User: How does this nanobody sit on its target, 7-cyano-7-deazaguanine synthase from Planctomycetota?

Target: MHGTKLNQNDSSVAVLLSGGLDSSLMLAKLVEDGRCVAPLYVRSGLFWEQAELAAVRRILAWFADRVRPLAILELPVRDIYGDHWSLTGEQIPDADSPDEAVFLPGRNLLLLVKAGLWCRQQGVPFLALGILDTNPFADASEEFLRTVETALNLYGDPPLQIIRPLQGVSKTEWMKWGQRWPLHETFSCIAPMDGLHCGGCNKCAERRRAFREAGIPDLTRYASDLDGKSVSPA

Starting design: QLQLVESGGGLVQAGGSMRLSCAASGTSSFNTMGWHRQAPGKQRELVAKISLDITDYDDSVKGRFTISRDNTKNTVYLQMNSLKVEDTAVYYCAARDYFLGSSQYWGQGTQVTVSS

Backbone model:
């Protein structure tokens, strides 16, 4: 953010990207609203990181020069997570596993602290997190986010505000609105196969349901076809 | 901070038409904007809302009322056609932003009176 003034709203928004449907739809909404978007990706050594970051770059290309250059932050977590499946890729939660099995302990706290401090150093007043109203995890609750926001603001003025641009709209509604972009270019899989969605993990199952419930053709290329659908190249 | 400013209310004869406008000051966007109304002695009720570009209407106004928005002006409109005496109410603009701790914002209301 060296010396550049963007649009007439000096209200830059840092956007935490994961390359998935939710964060990509959030990015699209903020760009369409005319916000000055500062995209962020946090590298933590997750098993799917390479495929996820590739997707982040594809999604940013939808907007060309309407977003600031991607900022990549480093936050290794092996000294906390140890040999957790999310780092090793071993025993990845499958399509039948409960959502609790994909919970990454403290993940949102780690992301918000790192990105929030980046925002304060860069003079970016807003930090956006792609959380839907239906997210069940404690580190996505309003109480949690407010607590982190308060802690980040003890360091001085002007205050940083954490925002939830997906709030108040269902996943199905977001998907229908977002079909104007090539949603198949997003990435949700936690067990990628040569950069493709595996088709068998918990997150692939969630992805298939999201397209089905929205009534949108799923053009995602899956390495294996768990329910008889053909994977189409995009 | 955030202000919702309604305009367009007034007196109209049954069968007539009227257009309400509501402009939001401050922030440049909302995910959901809408209109509620409160008739004398009744509870405030949803009339129409627009979430992104998806509209939803109360059954009593379907086919007669149309909600639309202009995102470049952060403005929501309610076109009311074929008005009936029972449409008489104070009409309130509503919007919800996405800041932490935010509640639904309300305009001050504008009176719509449909005479027979």

Expert: All structures and binding outcomes here are predictions, with no affinity measurements behind them. Numbering runs sequentially along each chain, not by an antibody scheme.

In CDR1, S29 hydrogen-bonds to target D33, and N31 to the target's backbone. In CDR2, L52 rests on a largely hydrophobic patch around target W174 and W177, while D53 pairs with target R180. CDR3 lays Y98, F99 and L100 across the surface around target I163 and R164. This design is the first reference, and any mutant with stronger predicted binding replaces it.

User: What do I54T and F99W do?

Expert: Binder I54 lies against target E173, and F99 against target F126, Q161 and I163. Predicted binding is reduced, so the reference stays. T54 still meets E173, while W99 leaves Q161 and gains a backbone hydrogen bond to target Q167. The larger ring may fit less well, but the contacts give no clear explanation.

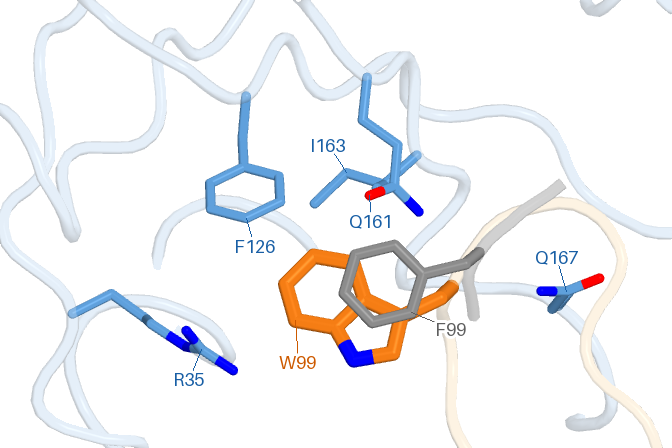
F99W, with the old side chain gray, the new one orange, and target residues including F126, Q161 and I163 blue. In every panel, a dashed line is a polar contact in that particular model; the text follows the consensus of the predictions, so the two can differ.

User: And L52W with F99Q?

Expert: Binder L52 nestles among target K29, V169, W174 and W177, and F99 covers the target strands at F126 and I163. Predicted binding is much weaker, and no reliable pose emerges. Tryptophan may crowd the first site, and polar glutamine may suit the second poorly.

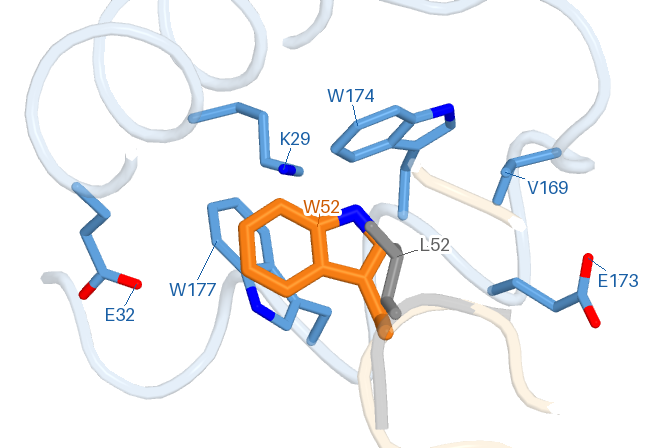
L52W overlaid on the reference pose, near target K29, V169, W174 and W177.

User: What about L52I with G101Y?

Expert: Binder L52 fills that same patch, and the backbone of G101 hydrogen-bonds to target E142. This mutant has weaker predicted binding, and its placement is uncertain. Isoleucine branches closer to the backbone than leucine, and tyrosine lacks glycine's flexibility, so either could disturb the fit.

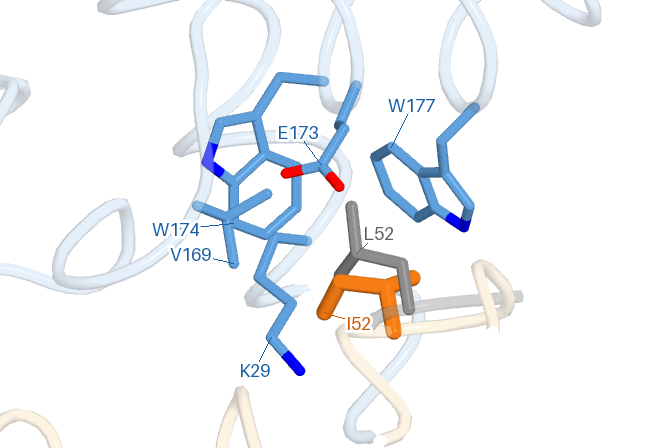
L52I beside target K29, V169, W174 and W177.

User: How do F30Y and F99L fare?

Expert: Binder F30 has no consistent partner, while F99 touches target F126, Q161 and I163. Predicted binding is improved, and this mutant becomes the reference. Y30 only grazes target K29. L99 keeps F126 and makes a backbone hydrogen bond to Q161. Binder Y98 gains target L30 and a hydrogen bond to target D33, which binder S29 releases. The smaller leucine may let CDR3 settle differently, though neither edit can be credited alone.

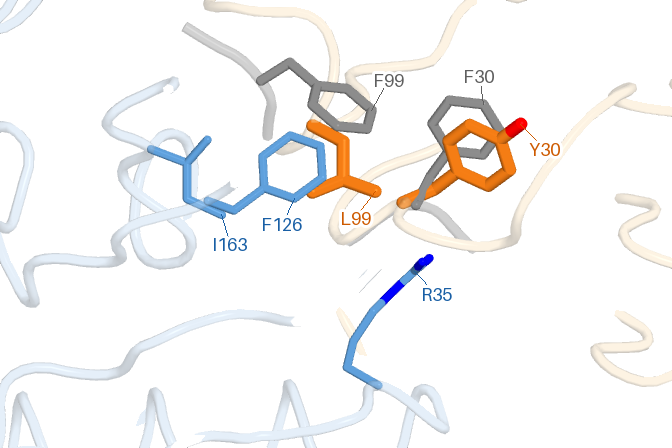
F99L and F30Y, with the old binder overlaid on the new pose, near target R35, F126 and I163.

User: What happens with S51A and D53T?

Expert: Binder S51 brushes target V169 and E173, and D53 forms a salt bridge with target R180. Predicted binding is reduced. A51 sits closer against its two neighbours and T53 meets target W177, but binder I54 loses E173. The added packing probably fails to repay the lost charge pair.

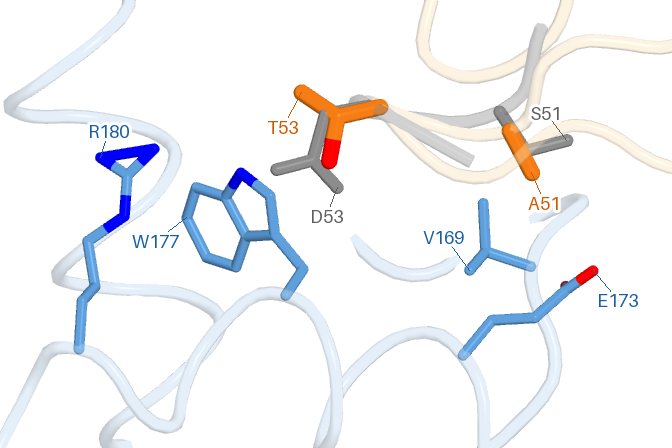
S51A and D53T with target V169, E173, W177 and R180.

User: And D53V with L99F?

Expert: Binder D53 pairs with target R180, while L99 contacts target F126 and Q161. Predicted binding is greatly reduced, with no dependable pose. Phenylalanine at 99 is compatible with docking in the starting design, so losing the salt bridge plausibly contributes, alongside undoing the leucine edit.

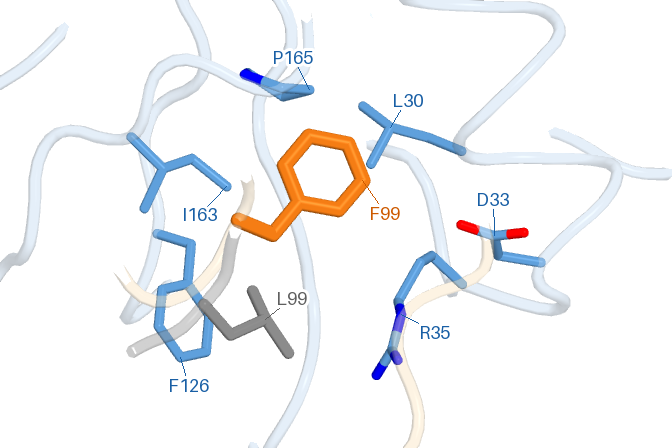
L99F overlaid on the reference pose, near target R35, F126 and I163.

User: What do N31F and Y98H give?

Expert: Binder N31 hydrogen-bonds to the backbone of target P165 and touches target V169 and W174. Binder Y98 rests on target L30 and P165 and bonds to target D33. The pair gives far weaker predicted binding and no trustworthy placement. Phenylalanine cannot make the amide's hydrogen bond, and histidine is shorter than tyrosine, so both anchors may be lost.

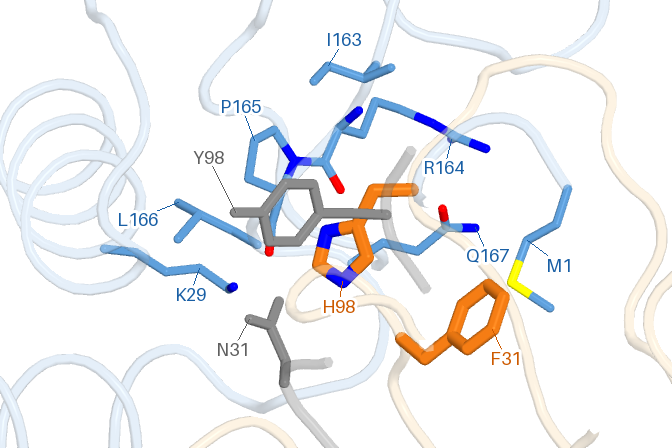
Y98H and N31F near target I163, R164, P165 and Q167.

User: How about S28Y and S29Y?

Expert: The backbone of binder S28 bonds to target R35, and S29 lightly touches target D33 and R35. Predicted binding is sharply reduced. Y29 leans on both, but Y28 finds no stable partner and the pose shifts, separating binder Y98 from target L30 and binder L99 from target F126. Two large rings here may push the nanobody out of position.

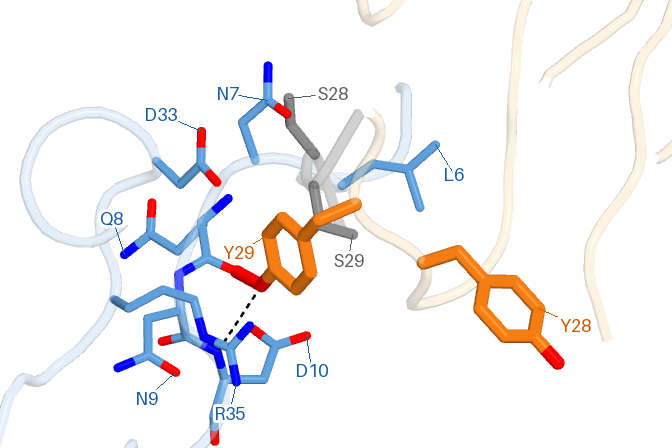
S29Y and S28Y near target L6, Q8, D33 and R35.

User: What comes of D56N and S102P?

Expert: Binder D56 makes no lasting contact, and S102 just reaches target Q167. Predicted binding is stronger, so both edits join the reference. N56 hydrogen-bonds to target E173, P102 lies against target E142, and binder N31 and T32 gain bonds to the backbone of target Q167 and G168, respectively. Removing a negative charge near a glutamate may ease repulsion, and proline may steady CDR3.

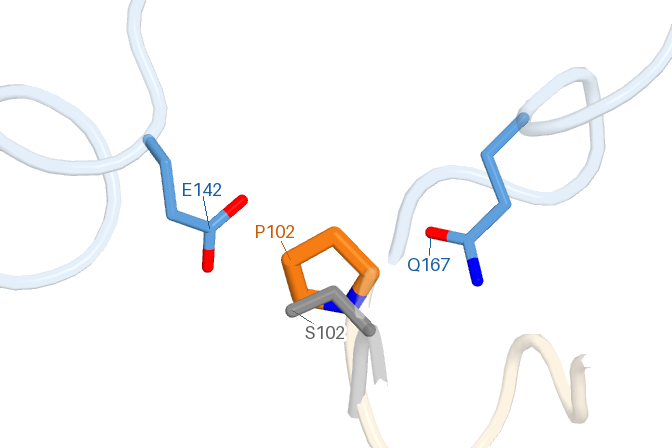
S102P with target E142 and Q167.

User: And S51Q with D97T?

Expert: Binder S51 now hydrogen-bonds to target E173, while D97 skims target Q167. Predicted binding is much weaker. Q51 bonds to the backbone of target G168 and touches target V169, while binder T32 and L52 lose those respective partners. T97 has no regular contact. Glutamine seems to displace its neighbours, though losing D97 could also reshape CDR3.

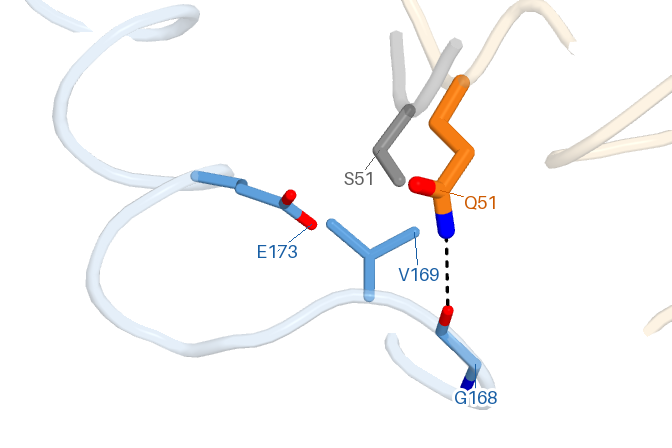
S51Q beside target G168, V169 and E173.

User: What about N31V and G101K?

Expert: Binder N31 bonds to the backbone of target P165 and Q167, and G101 uses its own backbone to bond to Q167. Here predicted binding is greatly reduced, leaving the pose unresolved. Valine, like phenylalanine, has no hydrogen-bonding side chain, and lysine may strain a turn suited to glycine.

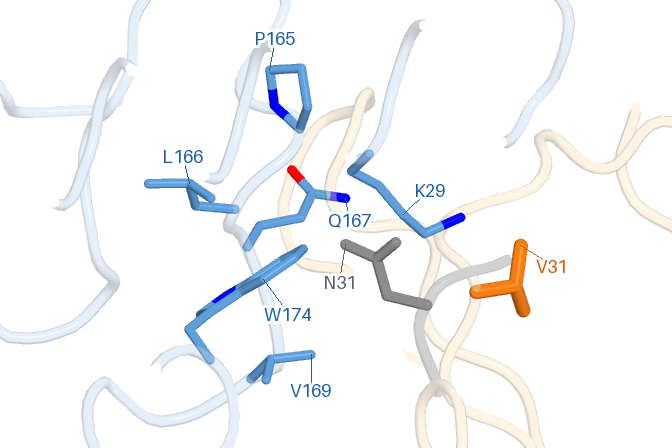
N31V overlaid on the reference pose, near target P165, Q167, V169 and W174.

User: How does the mutant with S29K and Y98R do?

Expert: Binder S29 grazes target D33 and R35. Y98 hydrogen-bonds to both and lies on target L30, I163, P165 and Q167. Predicted binding is far weaker, without a convincing pose. Arginine probably cannot reproduce the ring's packing, and both new positive charges may be repelled by R35.

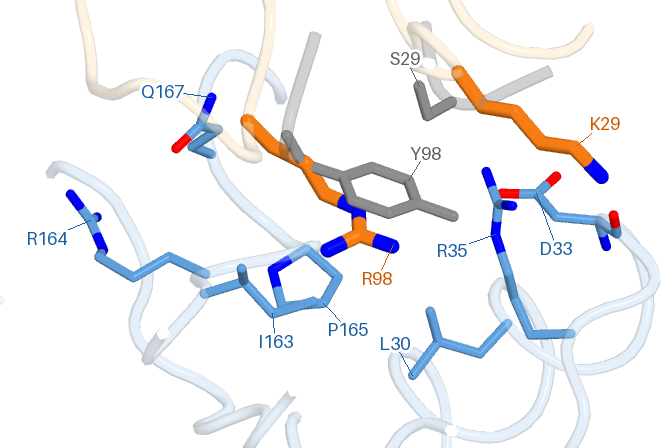
Y98R and S29K overlaid on the reference pose, near target L30, D33, R35 and P165.

User: What do T32G and D97N change?

Expert: Binder T32 bonds to the backbone of target G168, and D97 has only a glancing contact with target Q167. Predicted binding is strongly reduced, and the docking is uncertain. Glycine removes the hydroxyl and may loosen CDR1. D97 might support its own loop, but its target contacts explain little.

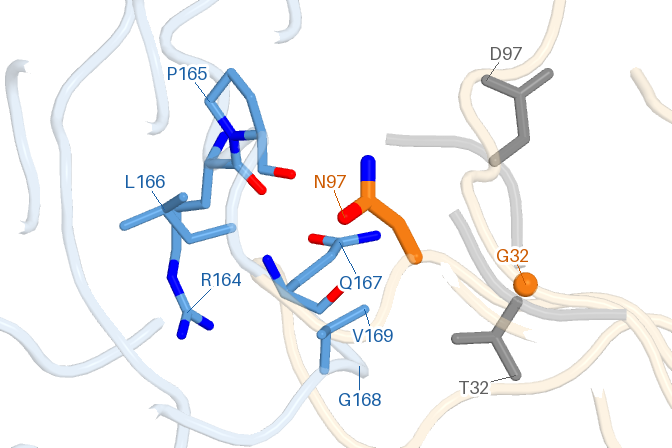
T32G and D97N overlaid on the reference pose, near target Q167, G168 and V169.

User: And S28T with Y30I?

Expert: Binder S28 bonds through its backbone to target R35, and Y30 now has no steady partner. Predicted binding is improved, making this the reference. T28 also bonds to R35, and I30 makes no lasting contact. Binder S51 gains packing on target V169, which binder N31 loses along with its bond to target Q167. These contacts do not explain the gain, though the two beta-branched residues may favor a useful CDR1 shape.

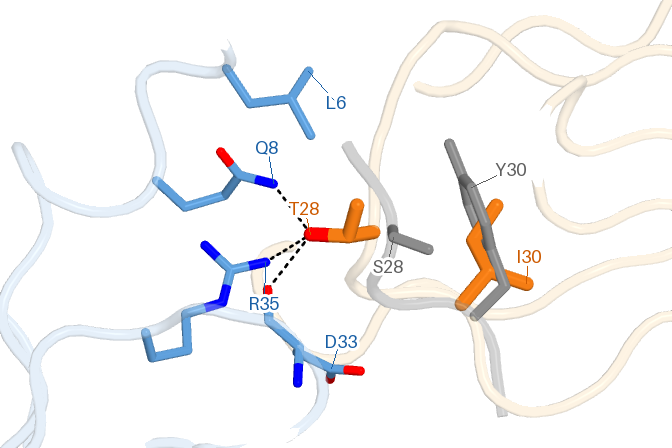
S28T and Y30I near target L6, Q8, D33 and R35.

User: Which design is best overall?

Expert: The current reference, whose predicted binding is much stronger than the start's and whose modelled interface is confident. It carries S28T, F30I, D56N, F99L and S102P, and its unedited R96 forms a salt bridge with target D133.

Final design: QLQLVESGGGLVQAGGSMRLSCAASGTTSINTMGWHRQAPGKQRELVAKISLDITNYDDSVKGRFTISRDNTKNTVYLQMNSLKVEDTAVYYCAARDYLLGPSQYWGQGTQVTVSS

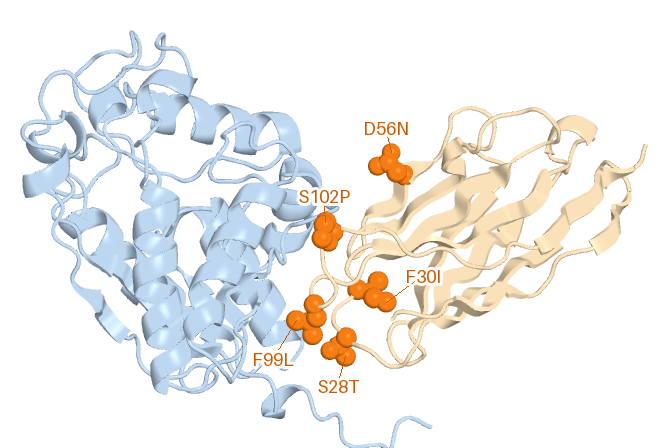
The whole final complex, with the target pale blue, the binder pale orange and side chains that differ from the start as orange spheres.

User: What does this target want from a binder?

Expert: The predictions favor leucine at binder position 52 against target V169, W174 and W177, leucine at 99 against target F126 and I163, and tyrosine at 98, which both packs and bonds to target D33 and R35. They also favor compact polar residues, binder N31 and T32, along the target's P165 to G168 backbone, and an acidic residue at 53 facing target R180. Around these, they prefer binder T28 with I30, and N56 with P102.

They disfavor large rings at binder 28 and 29, a long side chain at 51, nonpolar residues at 31, and replacing L52, Y98 or G101. Because the edits come in pairs, each preference for a single position remains an inference.